The site on this acyltransferase from the Terrabacteria group posed a mixed chemical problem: a strand offering backbone hydrogen bonds lay beside helices and loops in which nonpolar side chains were interspersed with charged ones. The starting design, a 66-residue minibinder, met it mainly with its third strand and its helix. Nothing here was measured; all structures and effects on binding were predicted.

Target sequence: MVIATGVNNPENYKDDWDSIVKNLPKGHHMILVTPYEGDKTKETYAIVEKAAAYMRELAEKTPYITIADWNQVAKEHPEIWAGTDQVHFGSESSTIEAGAKLYADTIATALQTAQDKPVKSK

Starting binder: MRRFRAFRLRFRASGNRVFLFVEDEDGDVVVVVFPPPPSDDPDTSSILLEKLREYLEEFFEELEEE

This is the structural model for those sequences.
Amino acid sequence: MVIATGVNNPENYKDDWDSIVKNLPKGHHMILVTPYEGDKTKETYAIVEKAAAYMRELAEKTPYITIADWNQVAKEHPEIWAGTDQVHFGSESSTIEAGAKLYADTIATALQTAQDKPVKSK
Amino acid sequence: MRRFRAFRLRFRASGNRVFLFVEDEDGDVVVVVFPPPPSDDPDTSSILLEKLREYLEEFFEELEEE
């Protein structure tokens, strides 16, 4: 039995992300990577969608936060999920590579966007 | 004008989360915060992190041109 502290409680996702944002050291910029769940029959689907929306709100109101919106990118590329029952990309080697590339590109784009944005002040 | 320089990539785990610290030579630090894994497939998550390091290192190397 594995006991997860707060990670599987849908009411805790706001508190969890709020805490992460508050713990960012001064002088830093933060990139939040949004989660994705492709299986709409799983209970985590609704939690993931709500968390992604909340993270986008955090970034919209906070100049030192940038979103790497993997949630949106994953939805735009159904080919990396096809033919498998995956929550993540790639039951085959070629889809793993394609999915990882898209994920890395999403982060790289956010890094470029963030380079001209402020850091958390004192 | 911003110039890209060699970035140092550091992955850290804390609790159930992974963090990526991106440091450049100008002292800027960016913290990338990954969500918890979306499913109970830990092998895919490990493969993803290894490939992300490879692709991001390549990305930063391409940005070091004059």

Each mutant was made from, and compared with, the best design so far, called the template.

## Mutant 1: S39F+Y55R

Following S39F+Y55R, the complex was predicted to be more stable. On the binder's helix, Y55 had hydrogen-bonded to target E97 and lain against A100, K101 and A104. R55 instead reached target A104 and A108 and formed a salt bridge with D105, while loop residue F39 only grazed target Y103. The charge pair was a plausible source of the gain, although neither change was tested alone. Both were carried forward.

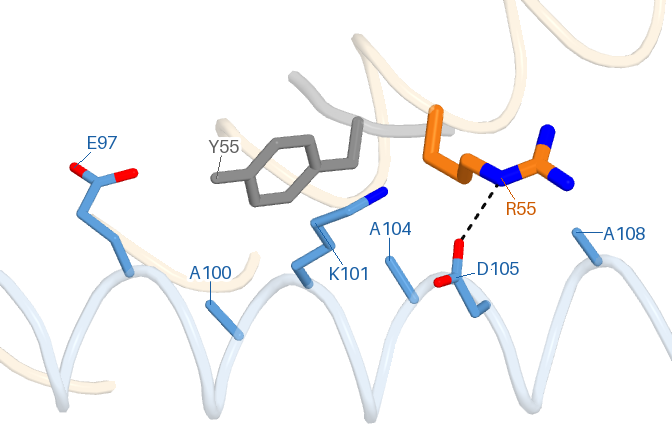
Y55R near target E97, A104 and D105, with the old side chain gray, the new one orange and target residues blue. Here and below, any dashes link polar atoms that lie close in one sampled model; the text counts only contacts that most of the models share.

## Mutant 2: V29H+V31K

As a variant of the template, V29H+V31K was a weaker predicted binder. Both third-strand positions lost contact with target H28, and position 29 also lost its backbone hydrogen bond to target G27. Valine favors an extended backbone, so the polar replacements may have supported strand pairing less well.

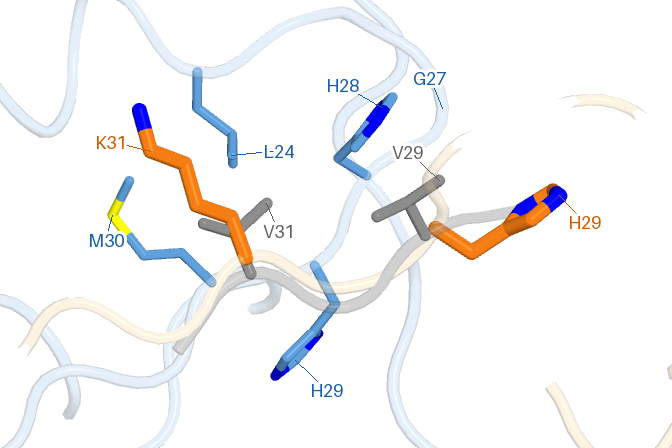
V29H+V31K beside target L24 and G27 to M30.

## Mutant 3: R2I+R17F

Predicted binding with R2I+R17F worsened. Near the binder's N terminus, R2 had donated hydrogen bonds to the backbone of target A114 and K117. I2 touched target H29 and A114, but its side chain could not replace those bonds. On the second strand, F17 kept target W17 and I20 and added D16, a carboxylate poorly suited to a nonpolar ring. Either change could have been responsible.

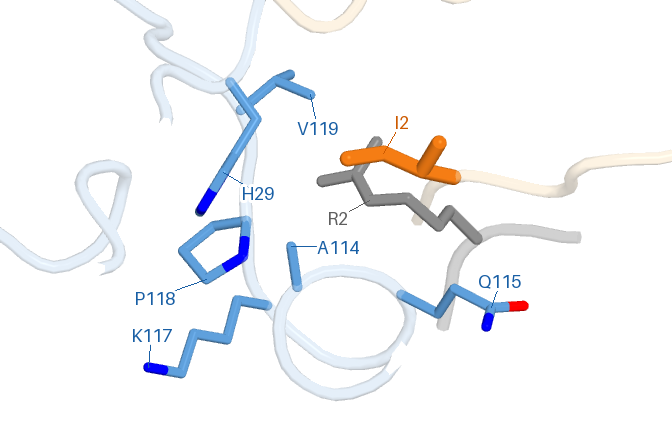
R2I near target H29, A114, Q115 and K117.

## Mutant 4: L48A+L52R

With L48A+L52R on the binder, computed affinity decreased sharply. Helix residue L48 had rested on target A100 and Y103, and its neighbor L52 on target A104 and I107. Neither replacement held a lasting contact, and the binder shifted on the target. Shortening one leucine and putting a charge in place of the other probably dismantled the helix's nonpolar face.

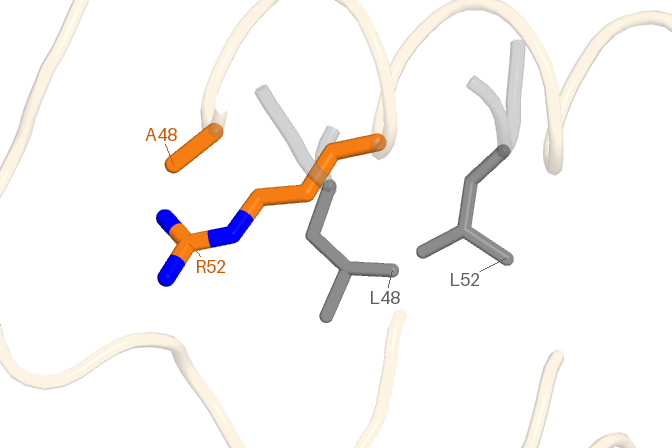
L48A+L52R, with the old binder laid onto the new pose.

## Mutant 5: R17L+L52W

In this model, R17L+L52W appeared to leave the binder much worse at binding. W52 lay against target A100 and Y103 instead of A104 and I107. Binder L48 lost target Y103, and binder R55 lost its salt bridge, suggesting that the bulky indole disturbed the seating of the helix. On the second strand, position 17 exchanged target W17 for T5.

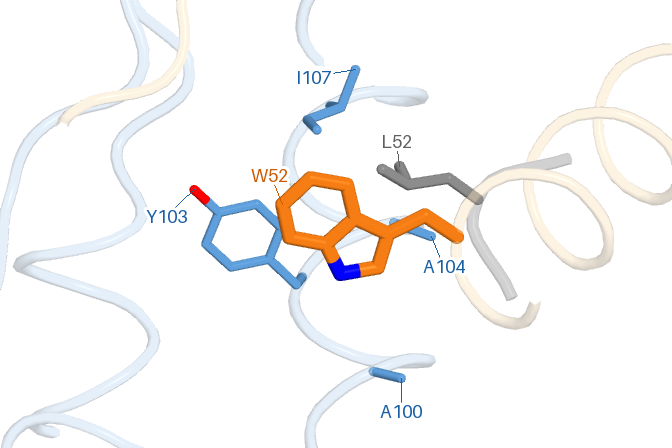
L52W among target A100, Y103, A104 and I107.

## Mutant 6: P37V+K51A

Once changed by P37V+K51A, the binder was expected to bind more strongly. Loop residue P37 had only brushed target V87, whereas valine settled against both V87 and H88. On the helix, A51 kept contact with target A100 but gave up the lysine's salt bridge to E97. Better loop packing may have outweighed that loss. This mutant, which also carried S39F+Y55R, became the template.

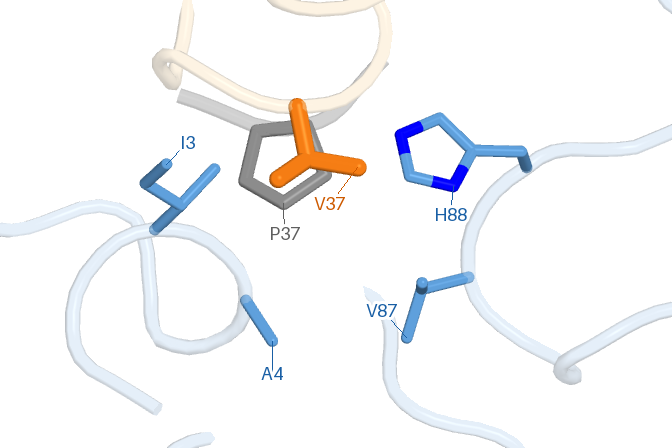
P37V beside target V87 and H88.

## Mutant 7: V31A+F39R

Following V31A+F39R, the modelled complex was far less stable. Binder V31 had touched target M30 and paired through its backbone with H29 and I31. The mutant sat differently, with A31 beside target V2 and loop residue R39 making no persistent contact. Alanine's smaller size and weaker strand preference may have loosened the pairing.

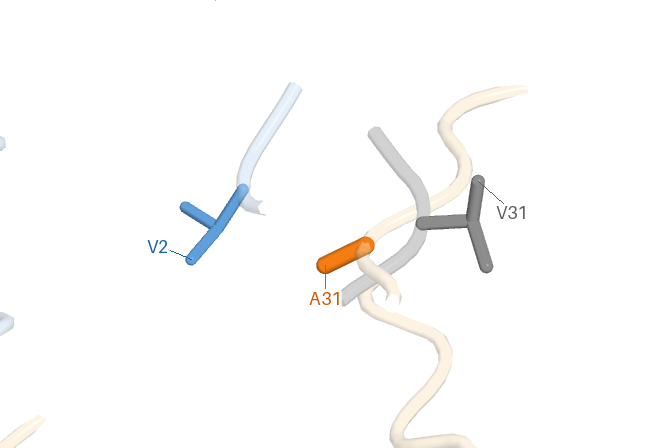
V31A near target V2, with the old binder laid onto the new pose.

## Mutant 8: R2M+F59Y

R2M+F59Y was predicted to be as effective a binder as the template. M2 lost the arginine's hydrogen bonds to target A114, Q115 and K117. On the helix, Y59 preserved packing against target L111 and Q112 and added hydrogen bonds to Q115 and the Q112 backbone. Loss and gain may have cancelled, and neither change was kept.

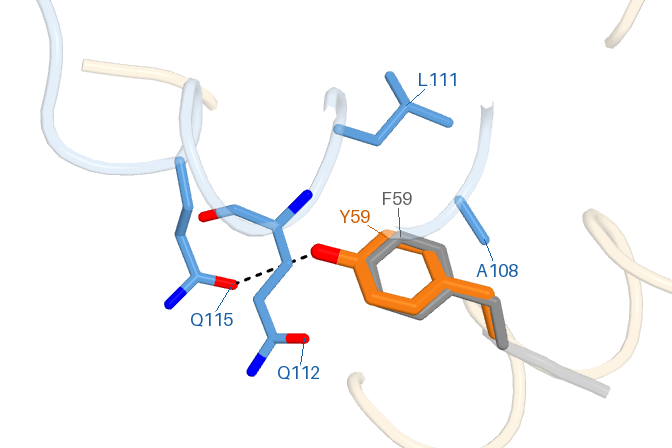
F59Y near target L111, Q112 and Q115.

## Mutant 9: V31P+D40L

Computed binding with V31P+D40L worsened greatly. Proline lacks an amide hydrogen, and binder positions 31 and 29 both lost their backbone bonds to target H29. In the loop, L40 still touched target H88 but could not form the aspartate's hydrogen bond. Interrupted strand pairing was a likely cause, possibly compounded by the loop change.

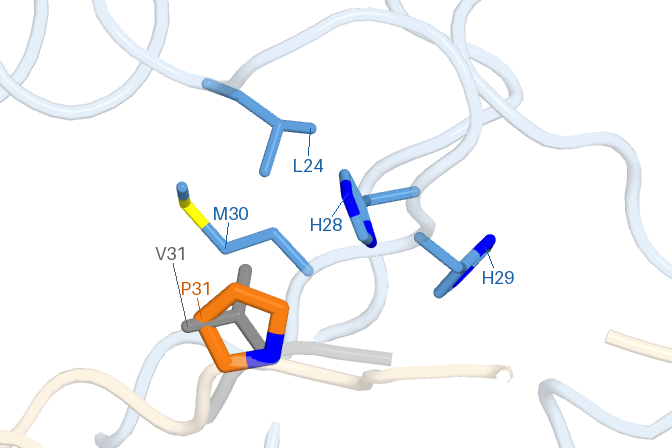
V31P beside target L24, H29 and M30.

## Mutant 10: R17H+V30Y

For R17H+V30Y, predicted affinity decreased relative to the template. Third-strand V30 had fitted against target H29, I31 and L111; tyrosine left I31 and extended toward A114 and Q115. Binder F59 also lost target L111, so the larger ring may have crowded this junction of strand and helix. Binder H17 kept target I20 and added W17.

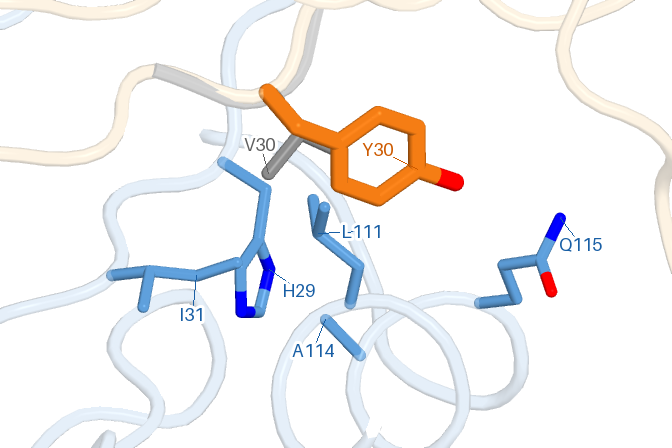
V30Y among target H29, I31, L111, A114 and Q115.

## Mutant 11: D40T+T44I

In the model, D40T+T44I left the binder worse at binding the target. Loop residue 40 lost its hydrogen bond to target H88 and made no other stable contact. On the helix, I44 retained target F89 and gained H88. The added nonpolar contact apparently did not make up for the polar one.

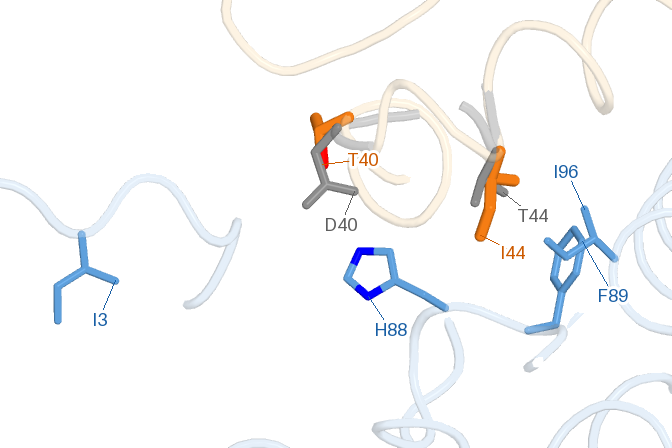
D40T+T44I near target H88 and F89.

## Mutant 12: V33I+F39Q

With V33I+F39Q, the binder was expected to bind far less strongly. Third-strand I33 kept all of valine's partners, including target W17, I20, M30 and L32, so its contacts did not explain the drop. Q39 lost a glancing contact with target Y103, binder P38 also left Y103, and binder V37 left target V87 and H88. Either change might have displaced this loop.

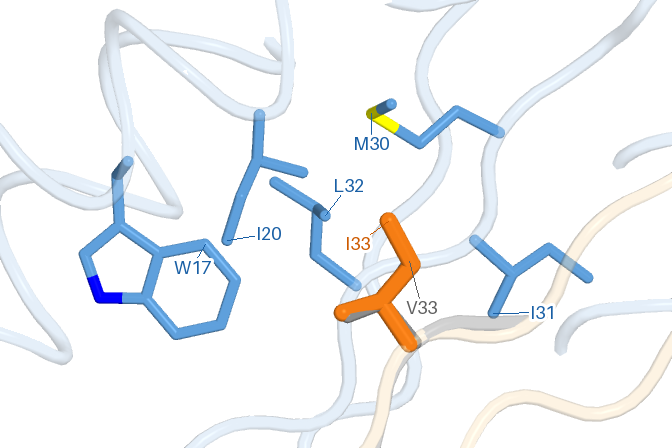
V33I among target W17, I20, M30 and L32.

## Mutant 13: R3W+V29I

Following R3W+V29I, the predicted complex was about equally stable. Near the N terminus, R3 had scarcely reached target Q115, whereas W3 lay against L111 and Q115 and hydrogen-bonded to the latter's backbone. Strand residue I29 stayed paired with target H29 but lost G27 and H28, perhaps offsetting that gain. The template was retained.

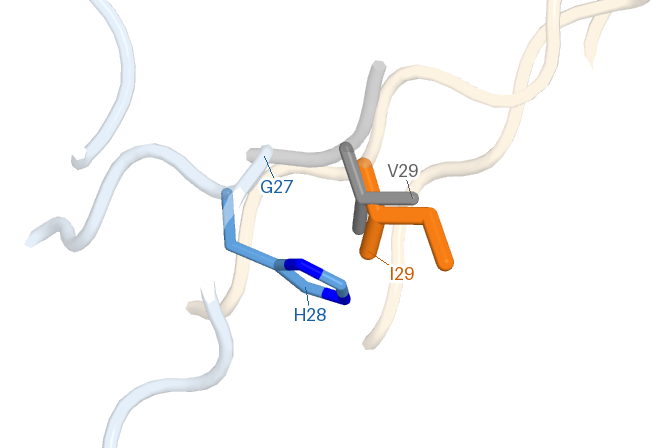
V29I beside target G27 and H28.

## Mutant 14: F39L+D41E

As a variant of the template, F39L+D41E was a weaker binder in the model. The longer E41 added a hydrogen bond to target H88 and a contact with V2. However, L39 no longer reached target Y103, and binder V37 lost target V87 and H88. As in mutant 12, replacing F39 coincided with lost loop contacts, hinting at an indirect role for its ring.

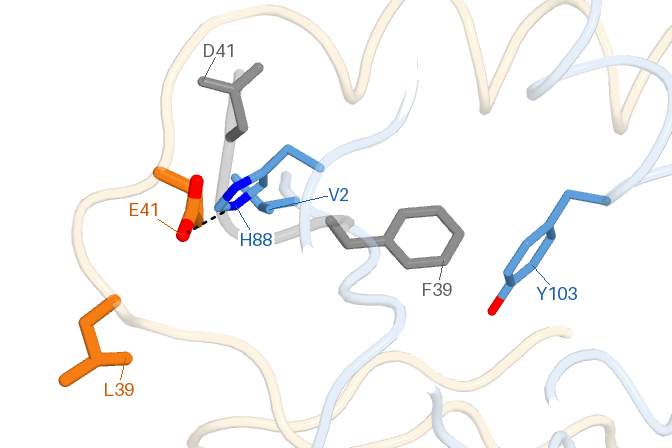
F39L+D41E near target V2, H88 and Y103.

## Mutant 15: F4M+L48A

Predicted binding with F4M+L48A worsened severely. On the helix, A48 lost target Y103 and only skimmed F89 and A100. Near the N terminus, M4 gave up most of phenylalanine's contact with target L111 and Q115. This second large loss involving L48A suggested that leucine's bulk mattered, although the change was never isolated.

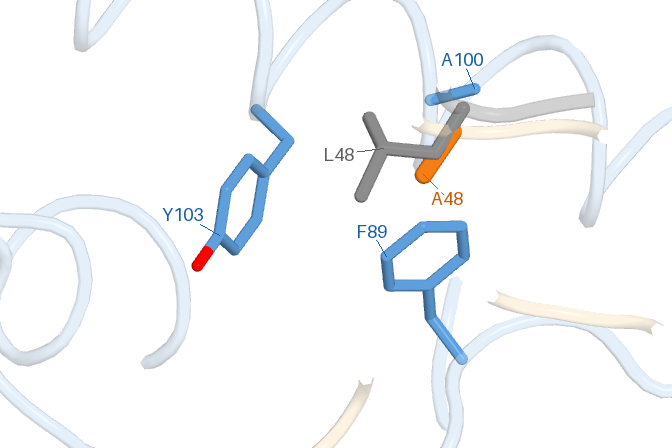
L48A near target F89, A100 and Y103.

## Mutant 16: F34M+P36G

With F34M+P36G, computed affinity roughly matched that of the template. At the end of the third strand, M34 reached the same target residues as phenylalanine: V33, Y103 and I107. Loop residue G36 gained a backbone hydrogen bond to target A4. A flexible nonpolar side chain seemed adequate at position 34 in this pairing, but neither change was adopted.

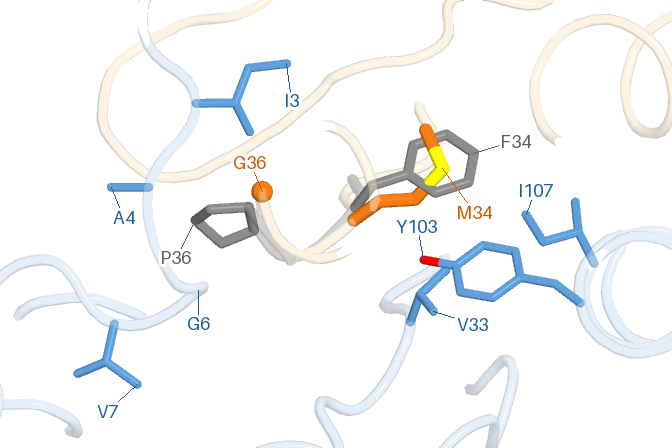
F34M+P36G near target A4, V33, Y103 and I107.

## Mutant 17: F4A+V32I

In this model, F4A+V32I appeared to leave binding no better or worse. Binder A4 lost target L111 and Q115, while third-strand I32 kept target I31 and added I107. Either F4 contributed little or the larger strand residue compensated. The template stayed unchanged.

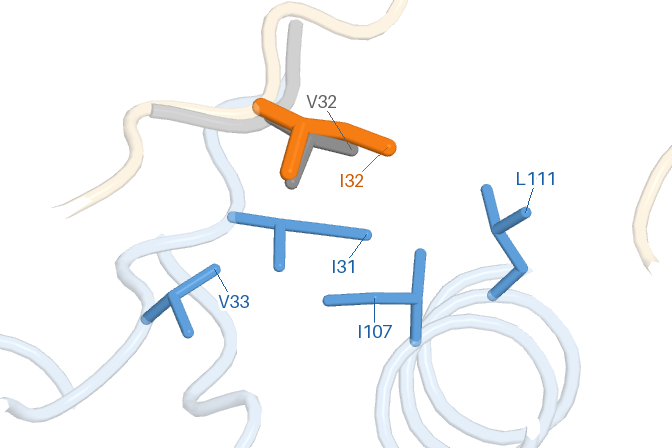
V32I near target I31 and I107.

## Mutant 18: R2N+R55N

Changed by R2N+R55N, the binder was predicted to bind less strongly. N2 lost the hydrogen bonds to target A114, Q115 and K117. On the helix, N55 lost target A108 and replaced the D105 salt bridge with a hydrogen bond. Asparagine probably lacked the reach or charge needed at one or both positions.

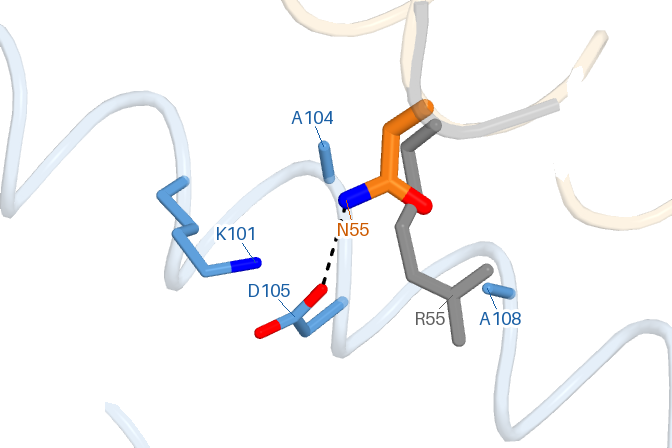
R55N near target A104, D105 and A108.

## The resulting design

The best design was mutant 6, carrying P37V+S39F+K51A+Y55R. It was predicted to bind far better than the starting design, and its interface was modelled with confidence.

Final binder: MRRFRAFRLRFRASGNRVFLFVEDEDGDVVVVVFPPVPFDDPDTSSILLEALRERLEEFFEELEEE

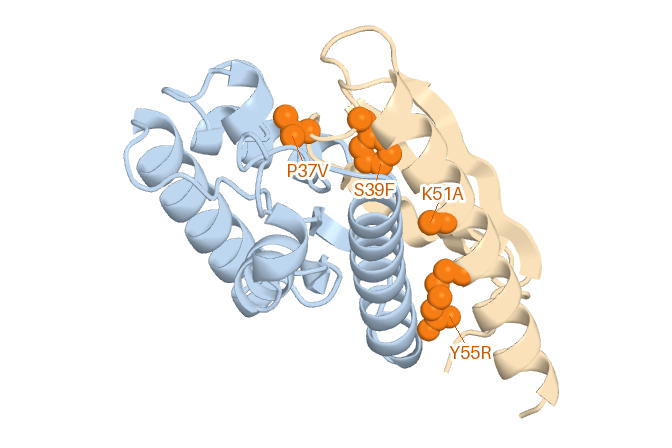
The final complex, with the target pale blue, the binder pale orange and side chains that differ from the start as orange spheres.

## What the predictions favored

Because changes came in pairs, preferences at single positions remained inferences. The predictions favored an unbroken binder strand at positions 29 to 33, paired with target G27 to V33 and built from compact, β-branched nonpolar residues. Isoleucine was tolerated at binder positions 29 and 32 but accompanied a large loss at 33. Alanine, lysine or proline at 31, tyrosine at 30 and histidine at 29 all occurred in weaker predicted binders.

On the binder's helix, the predictions favored leucines at 48 and 52 against target A100, Y103, A104 and I107, with arginine at 55 to reach target D105. The salt bridge from binder position 51 appeared dispensable. In the binder's loop, they favored valine at 37 against target V87 and H88, aspartate at 40 to hydrogen-bond with that histidine, and phenylalanine at 39 despite its slight direct contact. The clearest things to avoid were interrupting the strand pairing, pulling this loop off the target, shortening binder L48, and placing a charge or a large ring at binder position 52.